Designing a minibinder against an MqsR family toxin

The target is a type II toxin-antitoxin system MqsR family toxin from Xanthomonadales, or possibly one domain of it.

Target sequence: MVTQPPERKADADYSLTRVHELANRESVHYAGTRVQVDVANLGYGLEEICACLSSLRPTDFSHAERYTPRGPWHDVYKLAWGLPGRAPDDLYVKFRMDDDVLVIELCSFHQHR

Starting binder sequence: RRLSAEERLFARRFSDRLSEQILQLFPRAGRRIDYDSPLYRRFEEFFDSIERHRGDPEAVRAIAPRYSEIFRRALAA

Co-folded model of the target and the binder:
Amino acid sequence: MVTQPPERKADADYSLTRVHELANRESVHYAGTRVQVDVANLGYGLEEICACLSSLRPTDFSHAERYTPRGPWHDVYKLAWGLPGRAPDDLYVKFRMDDDVLVIELCSFHQHR
Amino acid sequence: RRLSAEERLFARRFSDRLSEQILQLFPRAGRRIDYDSPLYRRFEEFFDSIERHRGDPEAVRAIAPRYSEIFRRALAA
């Protein structure tokens, strides 16, 4: 029941320094079934997700969005990334962090057609 | 009862690794899971069951073998 487009902003809500720290410790959680299946269908698992998140740069940032006025911001990155010896995937990556900033909640990780 | 931040992190990692082990059966066999398939709905059930019990590793551990078997049978078909 979505009746409004998400609110957007041009600045990342989460520090990439913190994103890299959490990804390097594998402190990443799938926020739902859709994203976990998307990752598996790409042939990736948590190790690949963490490597990708550890590689994010400010120039990969697209926008932040939230779905309710008091809801959490989600940062969106778009990048070409892949394992060595394989053509990179054009990825759409969306995540948020929990209130304690202890884990990255991965919300989207799929081909960005 | 209330879990510490560290206990919540451990439970999340444990659940994700179990579901990843089950899902990896398909790409290892060169198969994919379609969003409109009955198998996707089975995975949704599994994910919901894990999330409902993620504060209880023994409950999660008891659930995983059932779903692993369902997915192995789906892969064999």

Every structure and binding outcome here is a prediction from a modeled interface, and none has been measured.

Problem: Is F43Y, in the binder's second helix, expected to raise or lower affinity?

Solution: It is expected to lower it, so the starting design remains the parent. F43 rests against T33, Q36 and V37 on a target helix. Tyrosine keeps the ring but adds a hydroxyl, which may lack room or a hydrogen-bonding partner there. The candidate has no reliable modeled pose, so that explanation is tentative.

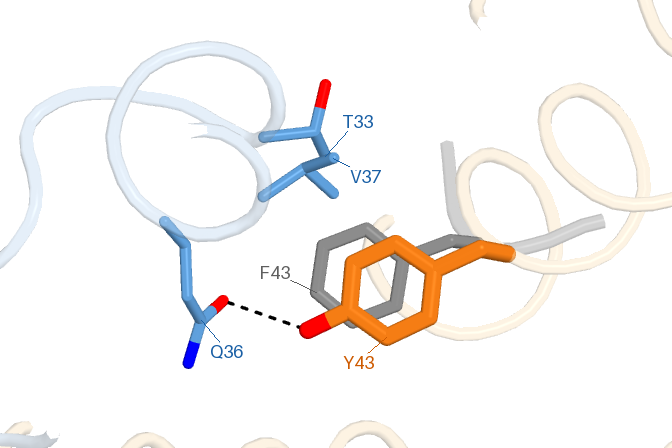
F43Y beside target T33, Q36 and V37, with the old side chain in gray, the new one in orange and target residues in blue. In every panel, a dashed line is a polar contact in that particular model; only those that persist from model to model count as bonds in the text.

Problem: Would R17Y, in the binder's first helix, hurt its grip on the target?

Solution: Yes, it is predicted to weaken binding, and the parent stays. R17 forms a salt bridge with E26 in a target loop, which an uncharged tyrosine cannot do. However, this candidate cannot be placed on the target with confidence, so the cost could come from the lost charge, the added ring or something else.

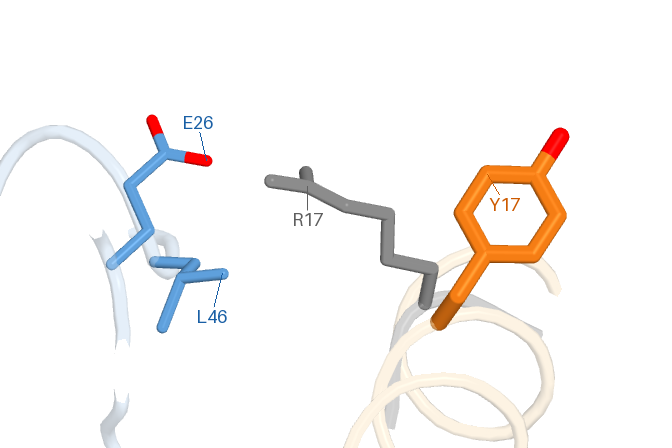
R17Y with target E26 and L46.

Problem: How would binding shift if the binder took on L23V in its first helix?

Solution: It is predicted to strengthen greatly, and this candidate becomes the parent. Leucine touches target Q36, V37 and A40, while the shorter valine keeps Q36 and A40.

Binder E20 trades its packing on target G45 for packing on Y30 and a hydrogen bond to Q36, and binder P27 reaches target A40. Binder Y40 gives up hydrogen bonds to target T33 and R34. A smaller hydrophobic side chain may let the first helix settle into a better fit.

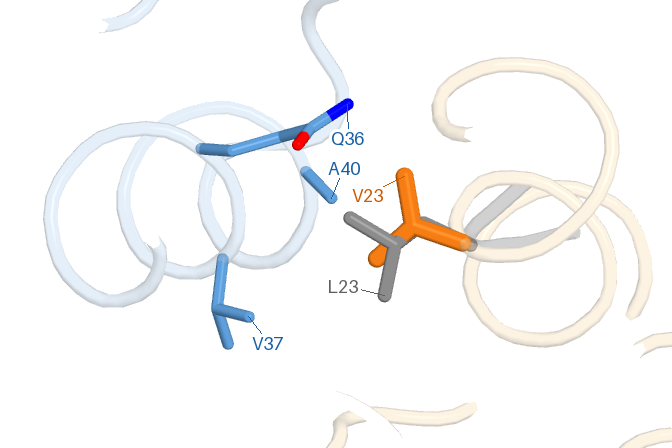
L23V with target Q36, V37 and A40.

Problem: Does D16Q, also in the first helix, affect how the binder binds?

Solution: It seems to: predicted binding improves, and the new parent carries both L23V and D16Q. Aspartate packs and hydrogen bonds with H29 on a target strand. Glutamine hydrogen bonds to the backbone of target V28 and Y30 and lies against H29, Y30 and L46.

Its longer reach probably helps, as does an amide that can both donate and accept hydrogen bonds. Binder R17 loses its contacts with target E26 and L46, so that salt bridge appears dispensable.

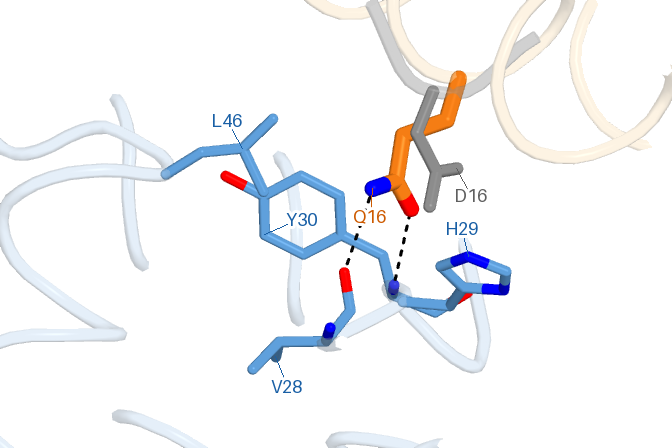
D16Q with target V28, H29, Y30 and L46.

Problem: Where does R32P, in the loop between the binder's helices, land relative to the parent?

Solution: Far below it in predicted binding, and it is dropped. R32 packs against target N41 and hydrogen bonds to its backbone, whereas proline only grazes it. Proline has no hydrogen bond donor and restricts the loop's shape, and either could matter.

Binder P27 picks up contact with target N41, but binder Y35 loses its hydrogen bond there. Farther away, binder Q16 leaves target L46, and binder E20 loses its bond to target Q36.

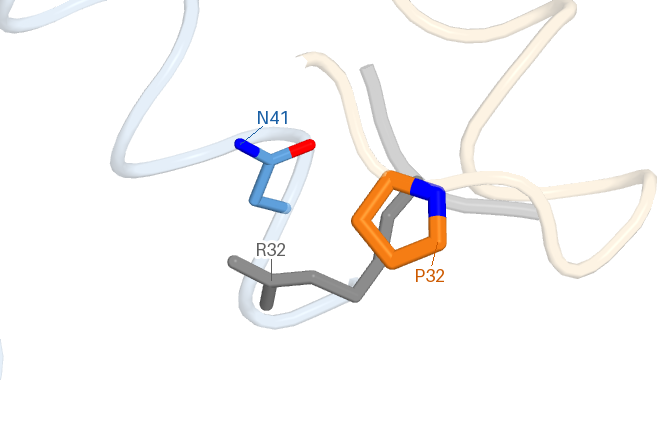
R32P with target N41.

Problem: Is P27M, at the end of the binder's first helix, expected to enhance or reduce affinity?

Solution: It is expected to reduce it sharply, so the parent keeps proline. P27 sets a compact, rigid ring against target A40. Long, flexible methionine may fit that spot poorly or change how the helix ends. With no trustworthy pose for the candidate, contacts cannot settle the cause.

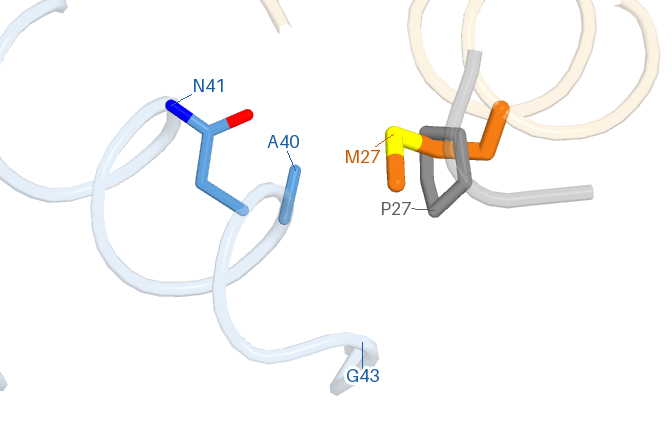
P27M with target A40, N41 and G43.

Problem: Would L9N, early in the binder's first helix, loosen its hold?

Solution: No, predicted binding holds about steady, and the parent is retained. L9 only brushes target H29 and V103. Asparagine makes a hydrogen bond to target D98, and binder A5 comes to touch target D100. These additions bring no clear benefit, perhaps because water competes for polar groups at the edge of an interface.

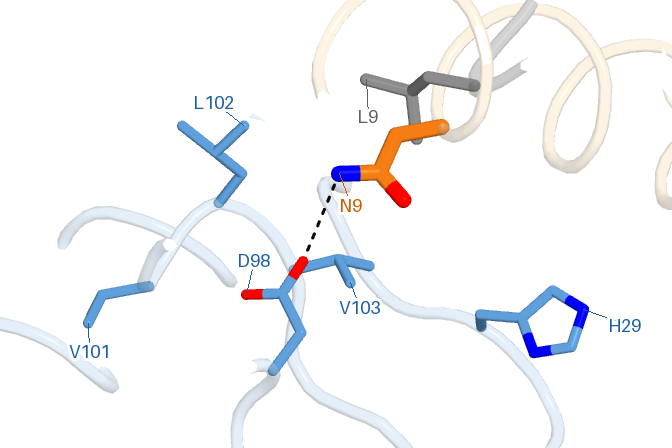
L9N with target H29, D98, V101, L102 and V103.

Problem: How would binding change with F43E in the binder's second helix?

Solution: It would likely weaken a great deal, and the mutation is discarded. Glutamate puts a negative charge where the phenyl ring covers target T33, Q36 and V37. Burying a charge without a counterpart is costly, which is a plausible reason, although the candidate yields no dependable pose to check it against.

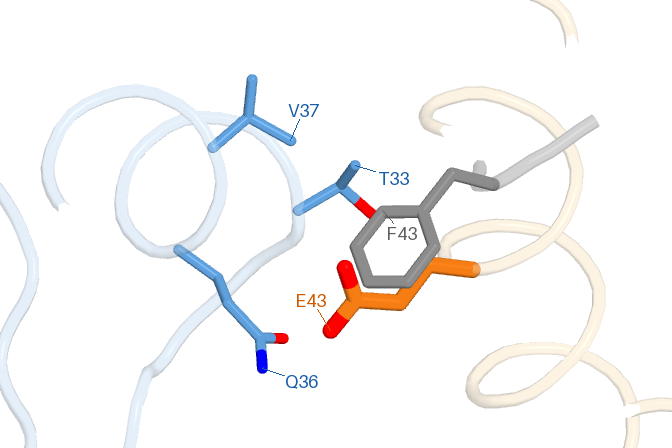
F43E laid onto the earlier design's pose, with target T33, Q36 and V37.

Problem: Does Y40W, in the binder's second helix, make a difference to binding?

Solution: It seems to: predicted binding weakens, so tyrosine stays. Both rings pack against target T33, R34 and V37, and the losses appear at other positions. Binder F43 comes away from target T33 and Q36, and binder V23 from target A40. The larger ring may keep its own contacts while holding its neighbors off the surface.

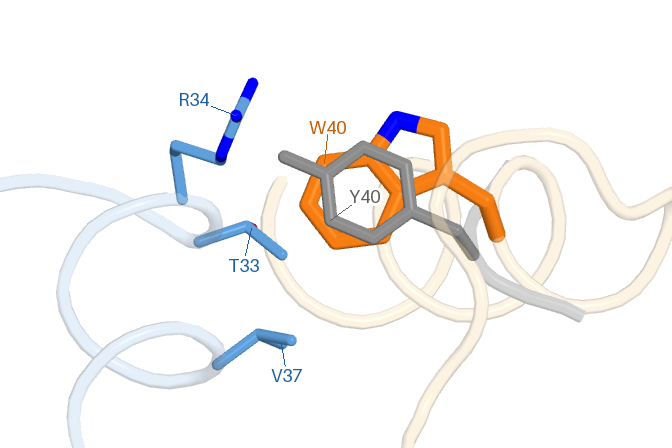
Y40W with target T33, R34 and V37.

Problem: Where does the binder's P27A variant rank against the parent?

Solution: Far below it in predicted binding, and it is set aside. Alanine hardly reaches target A40, where proline packs, and binder Q16 loses touch with target L46. Since both a longer and a smaller side chain fare badly, the position probably depends on proline's particular shape or its constraint on the backbone.

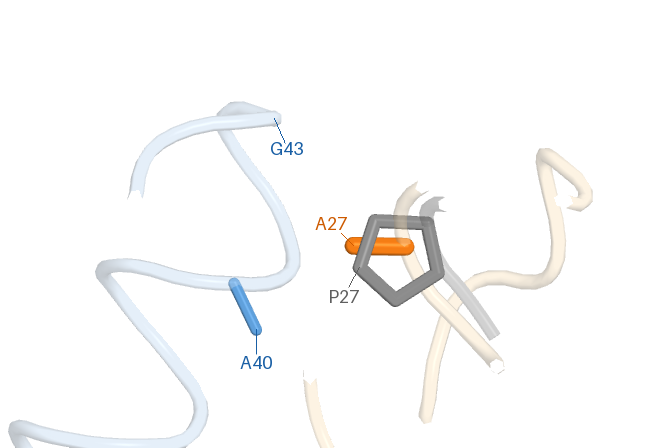
P27A with target A40 and G43.

Problem: Is Q24L, in the binder's first helix, expected to help or harm affinity?

Solution: It is expected to harm it severely, leaving the parent unchanged. Q24 hydrogen bonds to the backbone of Y44 in a target loop. Leucine cannot, and leans on target A40 instead.

Binder E20 loses its hydrogen bond and packing with target Y30, and binder Q16 parts from target L46, while the salt bridge from binder R17 to target E26 returns. Glutamine's polar tip may help hold the whole helix in position.

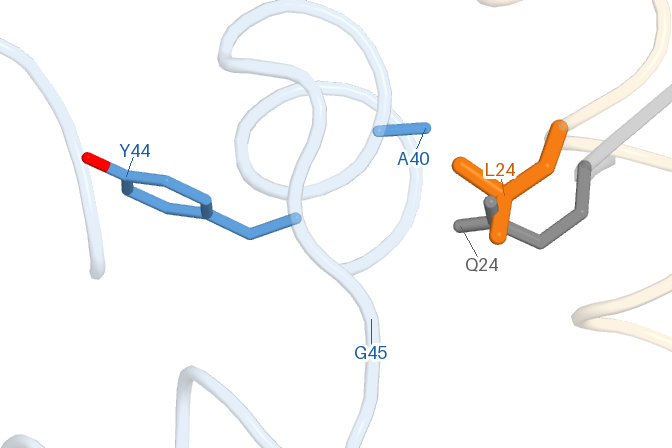
Q24L with target A40, Y44 and G45.

Problem: Would L9T, in the binder's first helix, hurt its grip?

Solution: No, binding is predicted to stay about the same, and the parent stands. Leucine skims target H29 and V103, and threonine skims H29 and L102. With leucine, asparagine and threonine all performing alike, this position appears to contribute little.

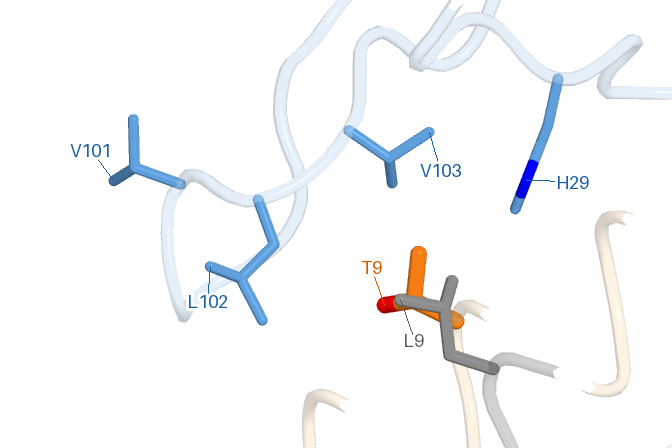
L9T with target H29, V101, L102 and V103.

Problem: How would binding shift if the binder took on Y40L in its second helix?

Solution: It would likely weaken dramatically, and the mutation is not kept. Tyrosine spans target T33, R34 and V37, but leucine makes only a glancing contact with V37. Hydrophobicity alone seems insufficient. Taken with Y40W, this suggests the site favors a flat ring of about tyrosine's size.

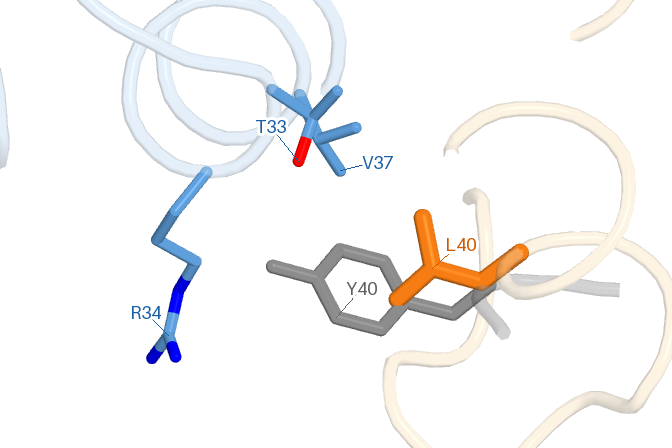
Y40L with target T33, R34 and V37.

Problem: Does F43I, in the binder's second helix, alter binding?

Solution: It seems to: predicted binding falls steeply, so phenylalanine remains. Isoleucine keeps the packing on target T33 and V37 but misses Q36. Binder E20 and V23 also lose their contacts with target Q36, and binder Q16 slips off target L46.

New contacts from binder R17, E20 and P27 evidently do not compensate. Together with F43Y and F43E, this points to a need for a flat, wholly nonpolar ring.

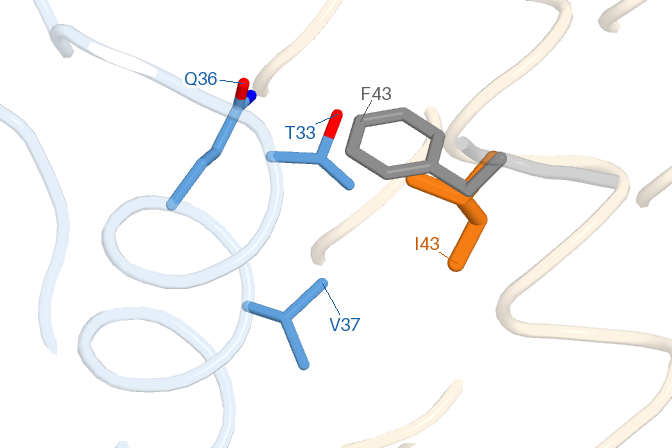
F43I with target T33, Q36 and V37.

Problem: Where does S19Y, in the binder's first helix, land relative to the parent?

Solution: Far below it in predicted binding, and it is not carried forward. Serine hydrogen bonds to target Q36, whereas tyrosine only packs against it. Binder E20 also loses its bond to Q36 and its packing on target Y30, and binder Q16 leaves target L46. The ring's bulk, the missing serine bond or both could be responsible.

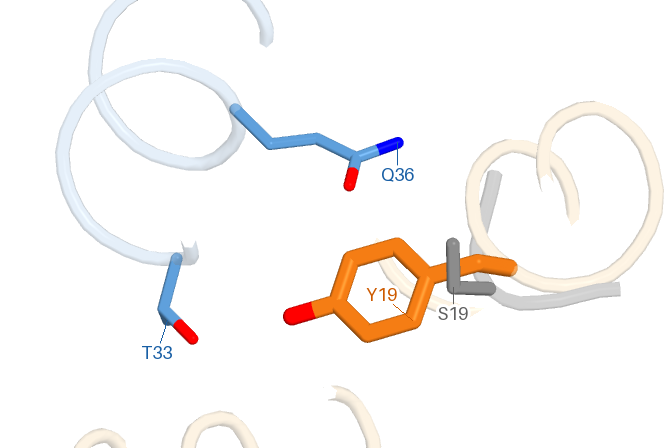
S19Y with target T33 and Q36.

Problem: Is the binder mutation S19A expected to raise or lower affinity?

Solution: It is expected to lower it greatly, so the parent keeps serine. Alanine removes just the hydroxyl and scarcely touches target Q36. Binder Q16, V23 and F43 lose packing on target L46, A40 and T33, respectively. Bulk cannot explain this result, so the hydrogen bond to Q36, missing in both serine replacements, probably matters in itself.

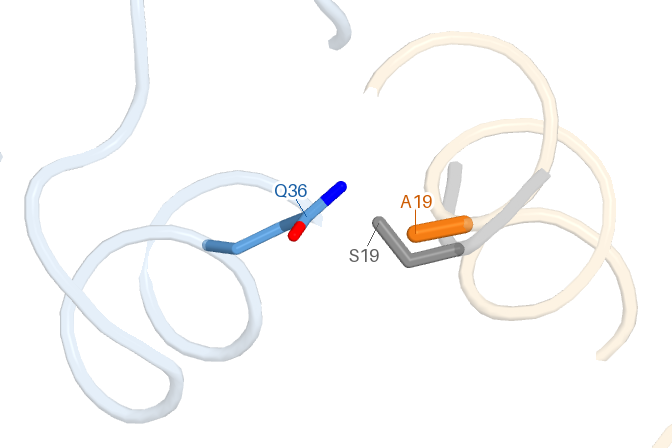
S19A with target Q36.

Problem: Would F47W, in the binder's second helix, weaken its hold on the target?

Solution: No, it is predicted to improve it, and F47W joins L23V and D16Q in the parent. Phenylalanine lies on target A31, G32 and T33. Tryptophan keeps those contacts, extends to Y30 and hydrogen bonds to Q36. The small alanine and glycine probably leave room for the broader ring, whose NH supplies a donor that phenylalanine lacks.

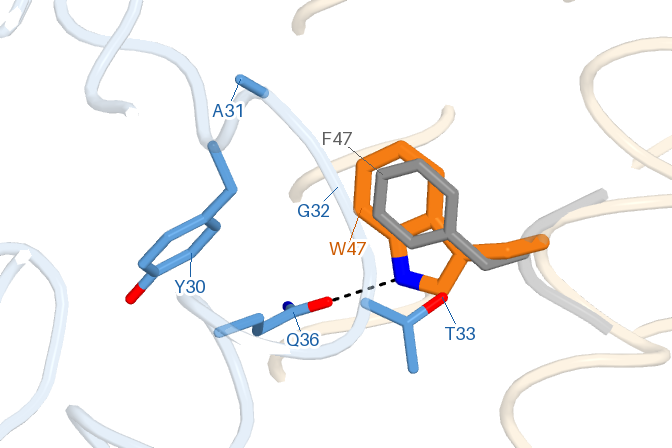
F47W with target Y30, A31, G32, T33 and Q36.

Problem: How would binding shift if the binder took on R32P in its loop, now with W47 present?

Solution: It would likely weaken greatly, as before, and the parent is kept. Proline does pack on target N41 this time, but arginine's hydrogen bond to that residue's backbone is again missing. Binder Q16 loses target L46, and binder E20 loses its packing on target Y30 and its bond to Q36. Seeing this in both backgrounds suggests that the loop helps position the first helix.

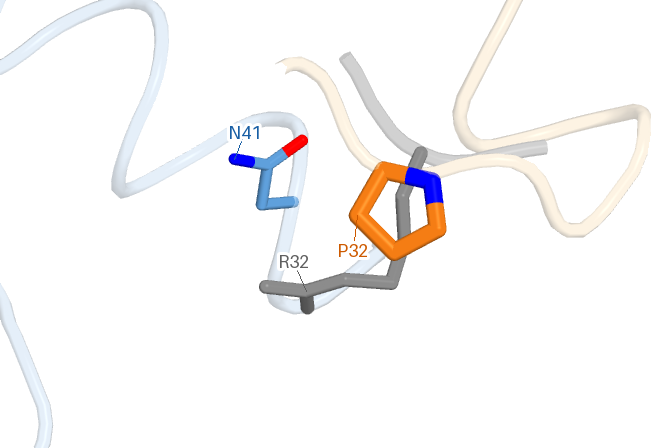
R32P in the parent carrying W47, with target N41.

The best design combines L23V, D16Q and F47W. It is predicted to bind far better than the starting design, with a confidently modeled interface.

Final binder sequence: RRLSAEERLFARRFSQRLSEQIVQLFPRAGRRIDYDSPLYRRFEEFWDSIERHRGDPEAVRAIAPRYSEIFRRALAA

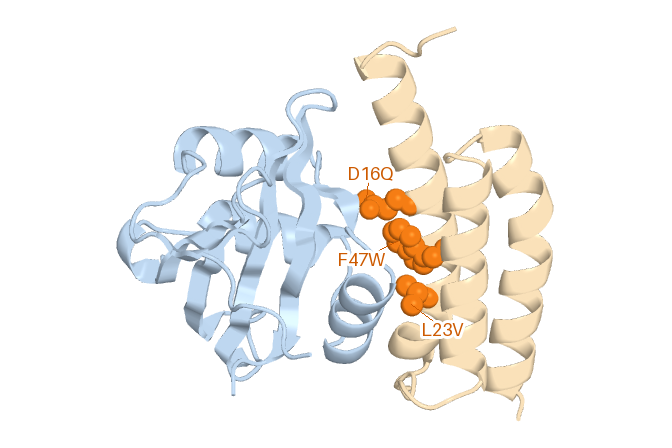
The final complex, with the target in pale blue, the binder in pale orange and side chains that differ from the start as orange spheres.

The predictions favor a binder that covers the target from V28 to L46, with Q36 as a hub. Binder S19, E20 and W47 hydrogen bond to it, while V23 and F43 pack against it. The first helix does best with glutamines at 16 and 24 to reach target backbone, a small hydroxyl at 19, a compact hydrophobic residue at 23 and proline at 27. In the loop, arginine at 32 is favored for engaging target N41.

On the binder's second helix, the predictions favor a different ring at each site: tyrosine at 40 and phenylalanine at 43 over target T33 and V37, and tryptophan at 47 over A31 and G32. Binder position 9 appears tolerant.

The predictions argue against proline at binder position 32, tyrosine at 17, polar groups at 43, aliphatic replacements at 40 or 43, and giving up the hydrogen bonds at 19 or 24. Many of the largest predicted losses pull binder Q16 off target L46, often while restoring the salt bridge from binder R17 to target E26. A new contact is therefore best judged alongside what the rest of the interface gives up.